Designing a nanobody against a YbjN domain-containing protein

The target, from a Chloroflexota bacterium: MSKLDPFLEHLRFLGYEVQPDEQYVRAYHPTRWNLLVREFRGGVLFTTFLGGSAYAKQHPEAYLALINALNRGATVARFYADKDNDLVMEAYWPGPYDRESFAQFMDLWDEDTREHLVQQRDAPRFFE

The starting nanobody: QVQLQESGGGLVQAGGSLRLSCAASGTLARFNYVGWYRQAPGKERELVAGINAIGLTSYADSVKSRFTISRDNAKNTVYLQMNSLKPEDTAVYYCAASENLARRGLYWGQGTQVTVSS

The two are predicted to dock like this:
């Protein structure tokens, strides 16, 4: 749709395959987290999910500590476990599209959701 | 609709090797995670190895250094290379994948039998 169009074009330049749907857009990437993109409260909401593993269910204090650490280190993203124990990673862009600012936002998103996650002890064991 | 098909199982002598393949319908880019699991008779299904969209891998302690998981996006396939096989590795091996944007949990393949004779 028109509001999302410049964001989606920017994602395509980053190598995402963009697949629009009625309520949101799915953006797929071979080496980055896939993204759910939608208009939200006058801006743009970017979301991805990681399944909580059996290990996460068996170690809830460690899982919450990991999530707290991700939030403490994050610049643009927020992290929380939903009712199904899945990790939600999301960030909100409140204003109009700007190429340079959005490029920086995407770099920070990658840092928050990928680089910081890799730094957490045993991080892969918590997710599926 | 996501479909996963395992192949490469069979009978092998202890000390031997097998490579399991998990072929996905559509593109692997749609999955944030692919894992190999196994279930021996009378036991619960257990994680063997997993790989996520950003390339991080994890392994069960029992297969560490003997098994390697890898991903080939061009072929839409995830592999499990199993070396130095032991009779204890005998199980049905399942491929499972998470299409995180669909929020549907793991999609499971049908399984492939691996039998390691002493």
């Amino acid at each position: 749709m028109s509001k999302l169009d410049p964001f989606l074009e920017h994602l395509r330049f980053l190598g995402y395959e963009v697949q629009p749907d009625e309520q949101y857009v799915r953006a797929y990437h071979p080496t980055r987290w896939n993204l759910l993109v939608r208009e939200f409260r006058g801006g743009v909401l970017f979301t991805t999910f990681l399944g909580g593993s059996a290990y996460a269910k068996q170690h809830p204090e460690a899982y919450l500590a990991l999530i707290n650490a991700l939030n403490r280190g994050a610049t643009v993203a927020r992290f929380y476990a939903d009712k199904d124990n899945d990790l939600v990673m999301e960030a909100y862009w409140p204003g109009p599209y700007d190429r340079e600012s959005f490029a920086q936002f995407m770099d920070l998103w990658d840092e928050d959701t990928r680089e910081h996650l890799v730094q957490q002890r045993d991080a892969p064991r918590f997710f599926e | 609709q996501v479909q996963l098909q395992e192949s490469g199982g069979g009978l092998v002598q202890a000390g031997g090797s097998l490579r399991l393949s998990c072929a996905a319908s559509g593109t692997l880019a749609r999955f944030n995670y692919v894992g190999w699991y196994r279930q021996a008779p009378g036991k619960e299904r257990e994680l063997v190895a997993g790989i996520n969209a950003i390339g991080l891998t994890s392994y069960a302690d029992s297969v560490k250094s003997r098994f390697t998981i890898s991903r080939d996006n061009a072929k839409n396939t995830v592999y499990l290379q199993m070396n130095s096989l032991k009779p204890e590795d005998t199980a049905v091996y399942y491929c499972a994948a998470s299409e995180n944007l669909a929020r549907r949990g793991l999609y499971w393949g049908q399984g492939t039998q691996v039998t390691v004779s002493s």

The site centres on the target's W33, N34 and F49. The binder's CDR1 loop reaches across them, CDR2 lies between target W33 and nearby helices, and CDR3 rests on the strands carrying target Y28, L36 and F49. Numbering runs sequentially along each chain, without an antibody scheme.

All structures here, and every verdict on binding, come from computation rather than measurement. Each candidate adds mutations to the incumbent, the best binder so far.

Is this binder improved by R to P at position 30?

Result: It appears not; predicted binding worsens. In CDR1, R30 hydrogen-bonds to target Q19 and rests against Y28. Proline cannot make that bond and restricts the backbone, either of which may matter, but the candidate cannot be placed reliably.

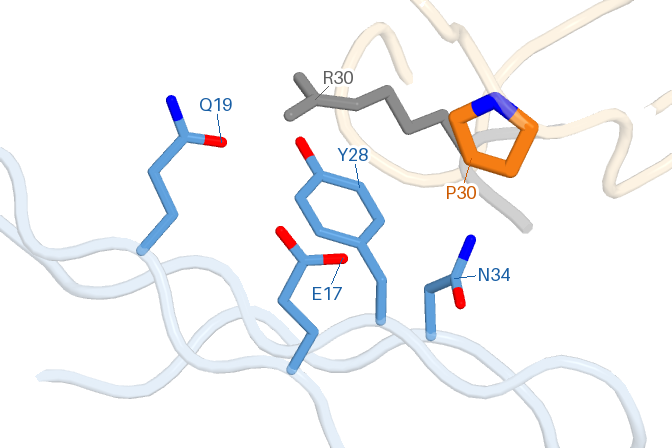
R to P at position 30, overlaid on the incumbent's pose, with the old side chain gray, the new one orange and target E17, Q19, Y28 and N34 blue. Each close-up shows one of several predicted models, with close polar atoms joined by dashes; the discussion ignores those that don't recur across predictions.

Rank S to Y at position 98 plus R to P at position 103 against the incumbent: which binds more strongly?

Result: Neither; they are predicted to be equivalent, so the incumbent stays. In CDR3, S98 only grazes target E128, whereas tyrosine lies against F49, L50, G51 and E128 and hydrogen-bonds to D86. Proline gives up arginine's contact with target F49 and its salt bridges to D82 and D86. Gain and loss may cancel.

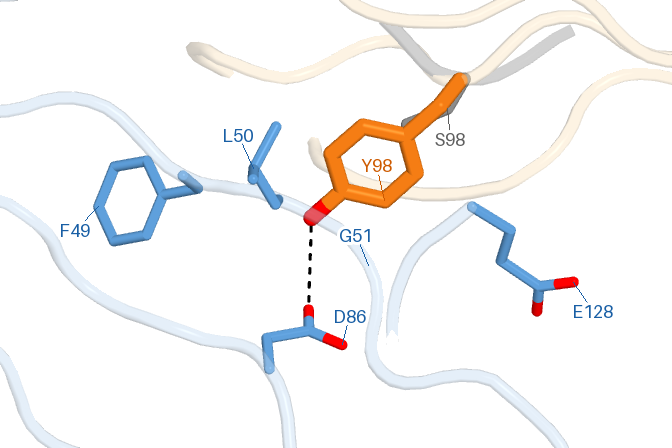
S to Y at position 98, with target F49, L50, G51, D86 and E128.

What is the consequence of L to H at position 101 for target engagement?

Result: Weaker engagement is expected. L101, in CDR3, nestles among target R26, Y28, N34, L35 and L36. Histidine, flat and more polar, may suit this patch less well, though its placement is uncertain.

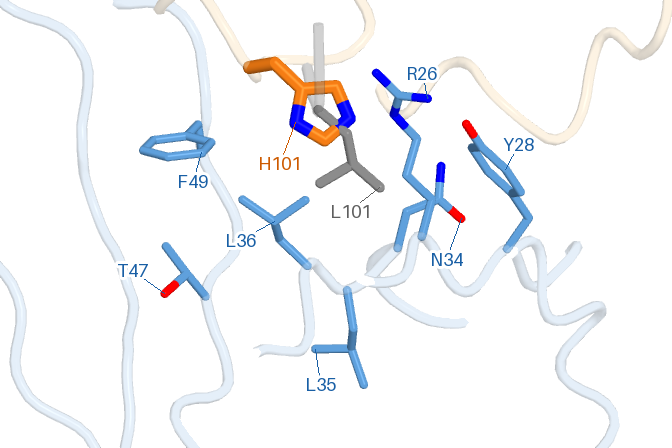
L to H at position 101, overlaid on the incumbent's pose near target R26, Y28 and L36.

What are A to P at position 29 and L to F at position 101 likely to do to binding?

Result: They are predicted to diminish it. Proline loses A29's backbone hydrogen bond to target N34. Phenylalanine trades target R26 and Y28 for F49, and binder L56 leaves target V118. This pair alone cannot separate the two effects.

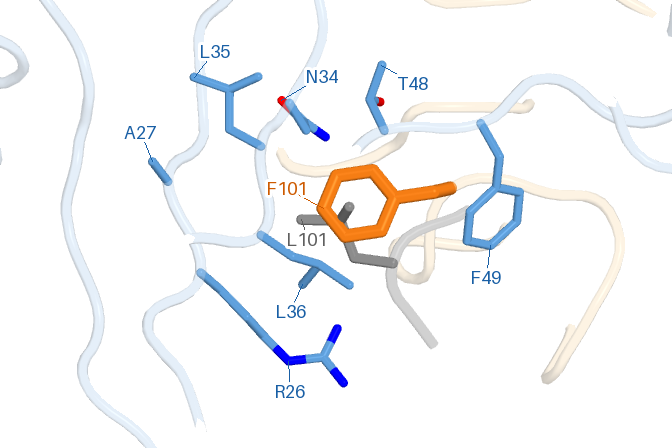
L to F at position 101, with target R26, N34, L36 and F49.

Will Y to D at position 33 and L to D at position 101 let the binder engage more strongly?

Result: No, far less strongly, by prediction. No dependable pose emerges. The binder loses the ring resting on target E128 and the leucine beside target Y28 and L36; negative charge is plausibly unwelcome both next to a glutamate and in a greasy patch.

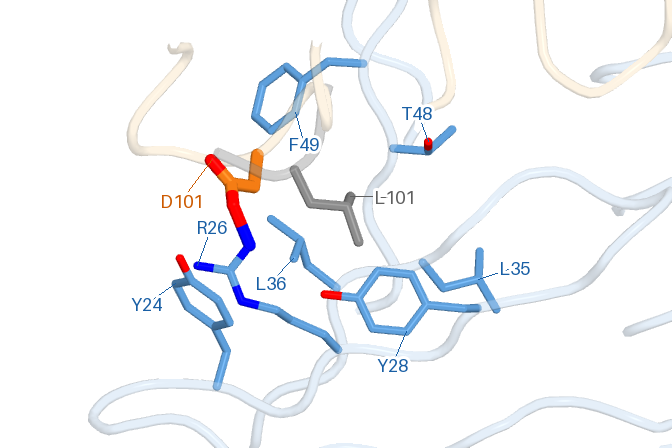
L to D at position 101, with target R26, Y28, L36 and F49.

Would R to M at position 30 with N to H at position 100 be a gain or a loss for binding?

Result: A predicted loss. Methionine keeps target Y28 but drops the bond to Q19. Histidine still bonds to the backbone of target F49, but exchanges T48 for W33 and N34. The binder shifts, and its N32, I54 and L56 each lose a contact. Either mutation could be responsible.

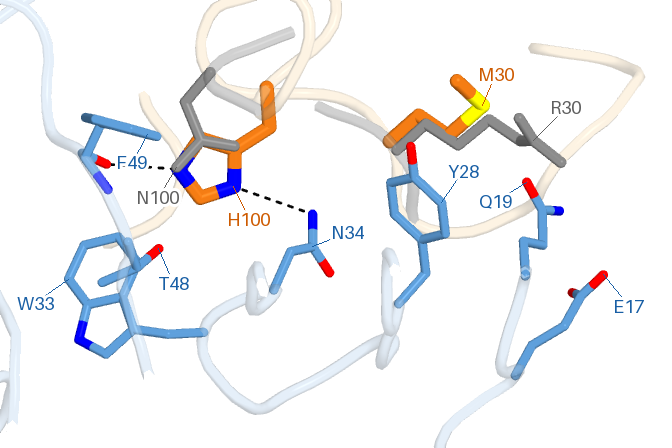
R to M at position 30 and N to H at position 100, with target Q19, Y28, N34 and F49.

Is this binder improved by Y to I at position 33?

Result: It appears not; computed binding worsens sharply. Binder Y33 lies against target E128, and a short, branched side chain may be a poor substitute for its ring. Without a trustworthy pose, that remains an inference.

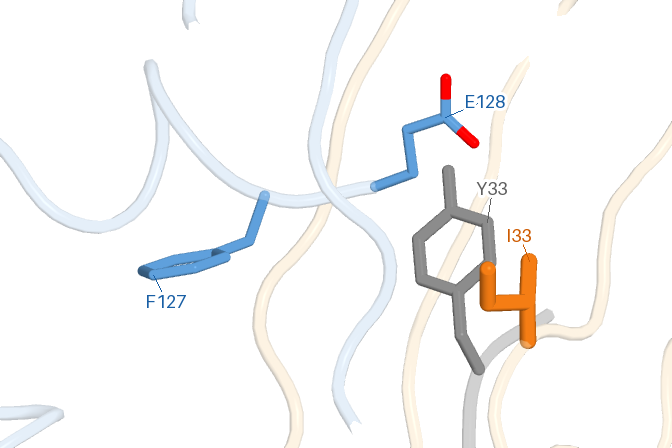
Y to I at position 33, with target F127 and E128.

Rank L to Q at position 101 against the incumbent: which binds more strongly?

Result: The incumbent, by a wide predicted margin. The candidate's pose is unresolved, but a polar amide probably cannot replace leucine's hydrophobic fit against target Y28 and L36.

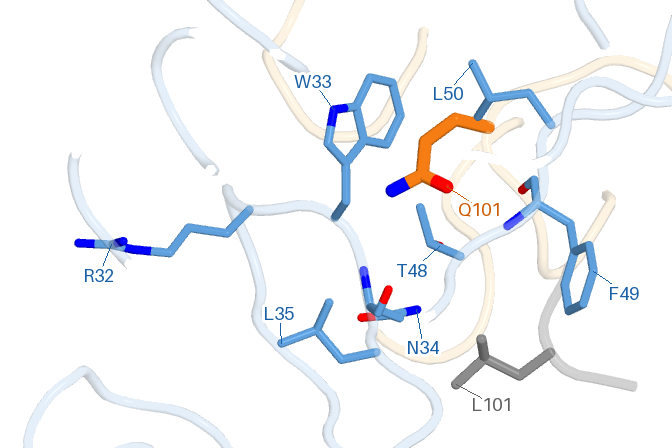
L to Q at position 101, overlaid on the incumbent's pose near target N34, L35 and F49.

What does N to Y at position 32 mean for target engagement?

Result: Weaker engagement is predicted. Tyrosine still touches target W33 and L50 but loses asparagine's hydrogen bond to the F49 backbone. Perhaps pushed by the larger ring, the binder shifts: CDR2 gains target A123, F127 and E128 while losing R32, R114 and V118.

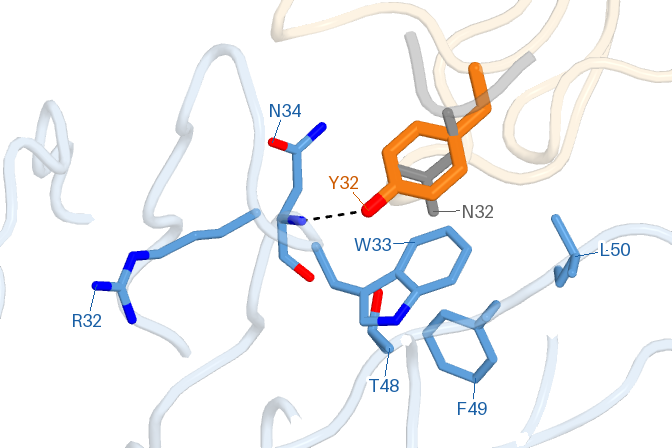
N to Y at position 32, with target W33, F49 and L50.

What are F to H at position 31 and Y to W at position 33 likely to do to binding?

Result: They are expected to diminish it. Binder F31 only brushes target N34, while binder Y33 meets target E128. The candidate has no reliable pose, so contacts cannot show which change hurts.

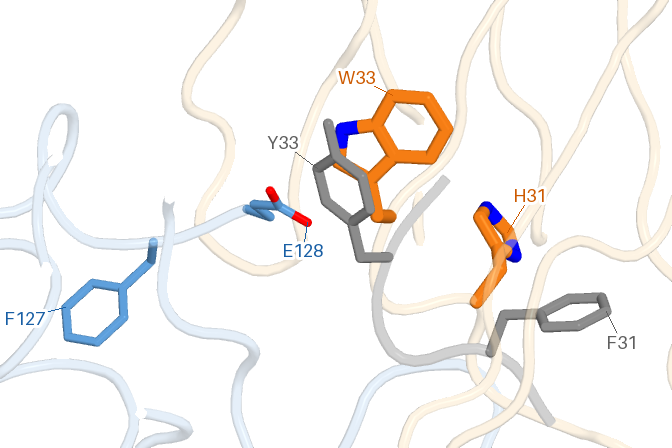
F to H at position 31 and Y to W at position 33, with target F127 and E128.

Will I to V at position 54 let the binder engage more strongly?

Result: Yes, more strongly as modelled, and this candidate becomes the incumbent. Valine keeps the CDR2 contacts with target R32, W33 and R114, while binder L56 gains target L117. Removing one carbon may let the loop settle closer to the helix.

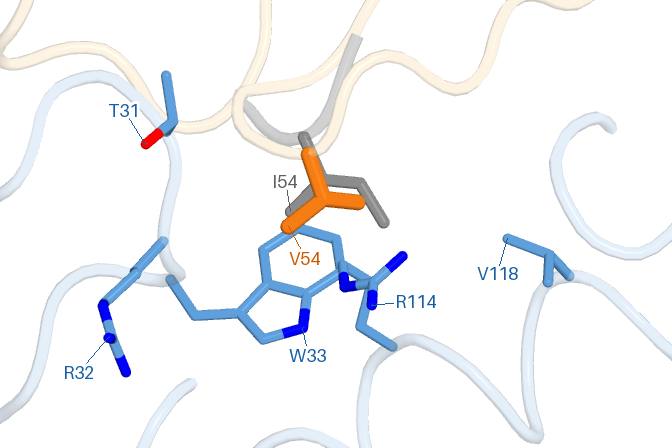
I to V at position 54, with target R32, W33 and R114.

Would L to F at position 101, alone, be a gain or a loss?

Result: A large predicted loss. Phenylalanine retains target R26, Y28, N34 and L36 but not L35, and a salt bridge from binder D61 to target R125 disappears. Since polar replacements also fare poorly, leucine's shape seems to matter alongside its hydrophobicity.

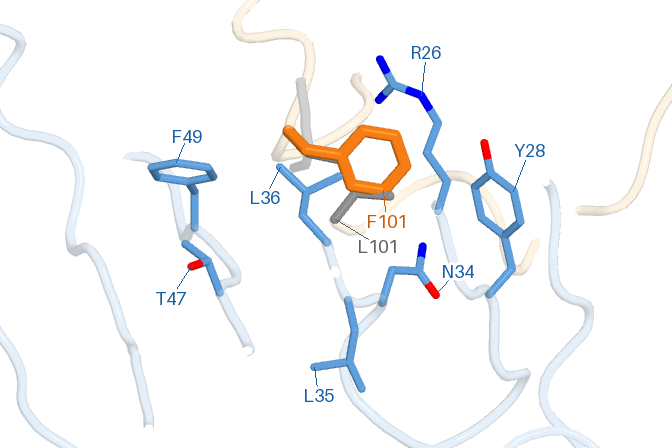
L to F at position 101, with target R26, Y28, L35 and L36.

Is this binder improved by Y to W at position 33 on its own?

Result: It appears not; predicted binding worsens. Tryptophan lies against target E128 just as tyrosine does, so the contacts do not explain the decline.

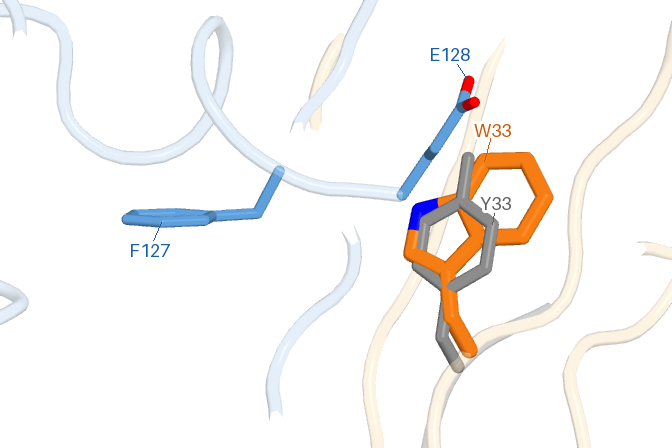
Y to W at position 33, with target F127 and E128.

Rank N to L at position 100 against the incumbent: which binds more strongly?

Result: The incumbent is predicted to bind far more strongly. Its N100 touches target F49, pairs backbone to backbone with it, and bonds to the E128 backbone. Leucine moves to target N34 and L36. The binder shifts, forming some new contacts, but its N32, Y37 and V54 lose target W33, E128 and R32 respectively. That rearrangement may be the cost.

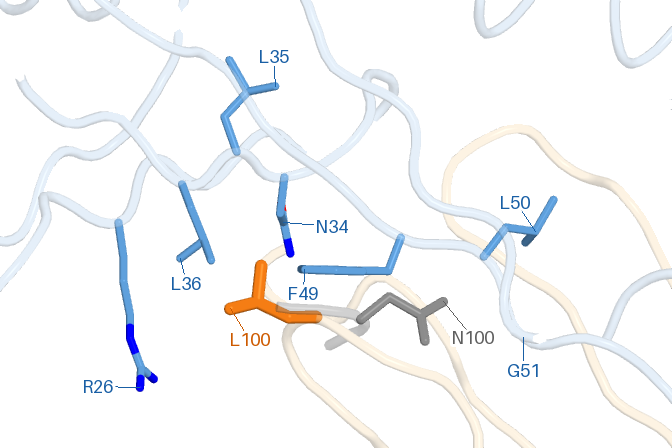
N to L at position 100, with target N34, L36 and F49.

What is the consequence of A to I at position 53 for target engagement?

Result: Stronger engagement is predicted, and the mutation is kept. Alanine scarcely reaches the target's P30, T31 and R32, whereas isoleucine presses against T31, R32 and W33. It probably fills spare room between CDR2 and this loop.

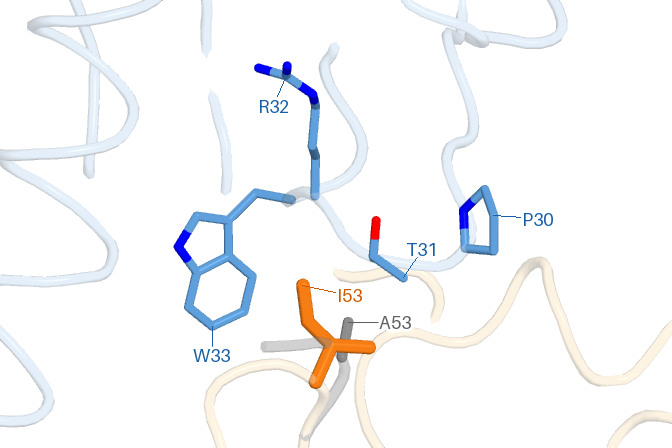
A to I at position 53, with target P30, T31, R32 and W33.

What are R to K at position 30 and Y to W at position 33 likely to do to binding?

Result: Diminish it, the prediction says. Lysine keeps target Y28 and N34 but lacks the salt bridge R30 now makes with target E17. Tryptophan adds a bond to the backbone of target F127, while binder E99 loses one to target Y28. Tryptophan alone is already unfavorable, so lysine's share is unclear.

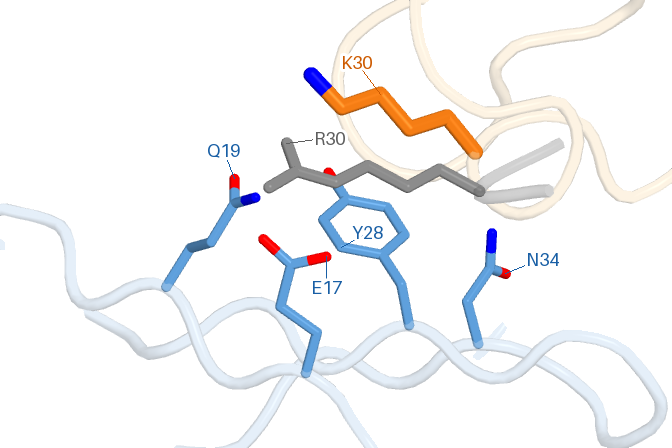
R to K at position 30, with target E17, Q19, Y28 and N34.

Will N to F at position 52 and N to Y at position 100 let the binder engage more strongly?

Result: Yes, more strongly as computed, and both are kept. Binder N52 touches only target W33, while phenylalanine also reaches L50, P124 and F127, a hydrophobic cluster suited to a ring. Tyrosine gives up the hydrogen bonds to target F49 but lies against it and L36, and binder L101 loses target L35. Broader nonpolar contact may explain the gain, though neither mutation can be credited alone.

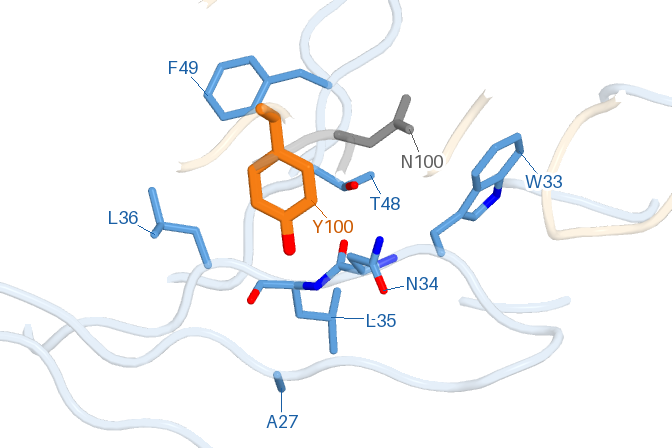
N to Y at position 100, with target N34, L36, T48 and F49.

This candidate is the best overall. It carries F52, I53, V54 and Y100, has a confidently modelled interface, and is predicted to bind far better than the start.

Its sequence: QVQLQESGGGLVQAGGSLRLSCAASGTLARFNYVGWYRQAPGKERELVAGIFIVGLTSYADSVKSRFTISRDNAKNTVYLQMNSLKPEDTAVYYCAASEYLARRGLYWGQGTQVTVSS

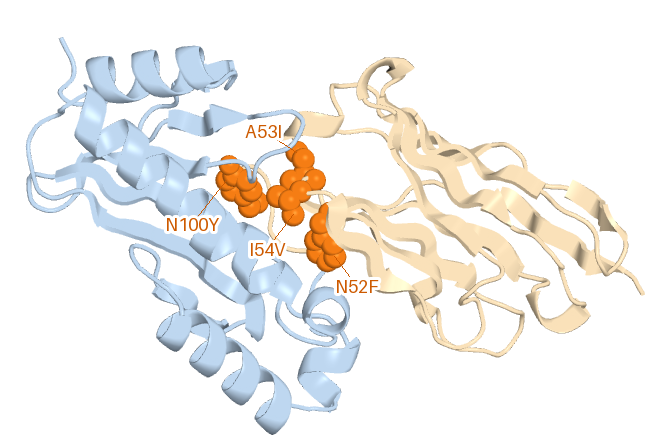
The final complex, with the target pale blue, the binder pale orange and side chains that differ from the start as orange spheres.

The predictions favor a hydrophobic CDR2 fitted around the target's W33: isoleucine at binder position 53, the smaller valine at 54, and L56 against target L117, V118 and P124. Aromatic rings at binder positions 52 and 100 are favored as a pair.

They also favor keeping the binder's L101 against target Y28 and L36, its Y33 against target E128, and its small, polar N32 bonded to the backbone of target F49. Binder R30, beside target Q19 and Y28, seems worth retaining, though only proline is tested there alone. They disfavor polar or aromatic replacements at binder position 101, isoleucine or tryptophan at 33, tyrosine at 32, proline at 30 and leucine at 100.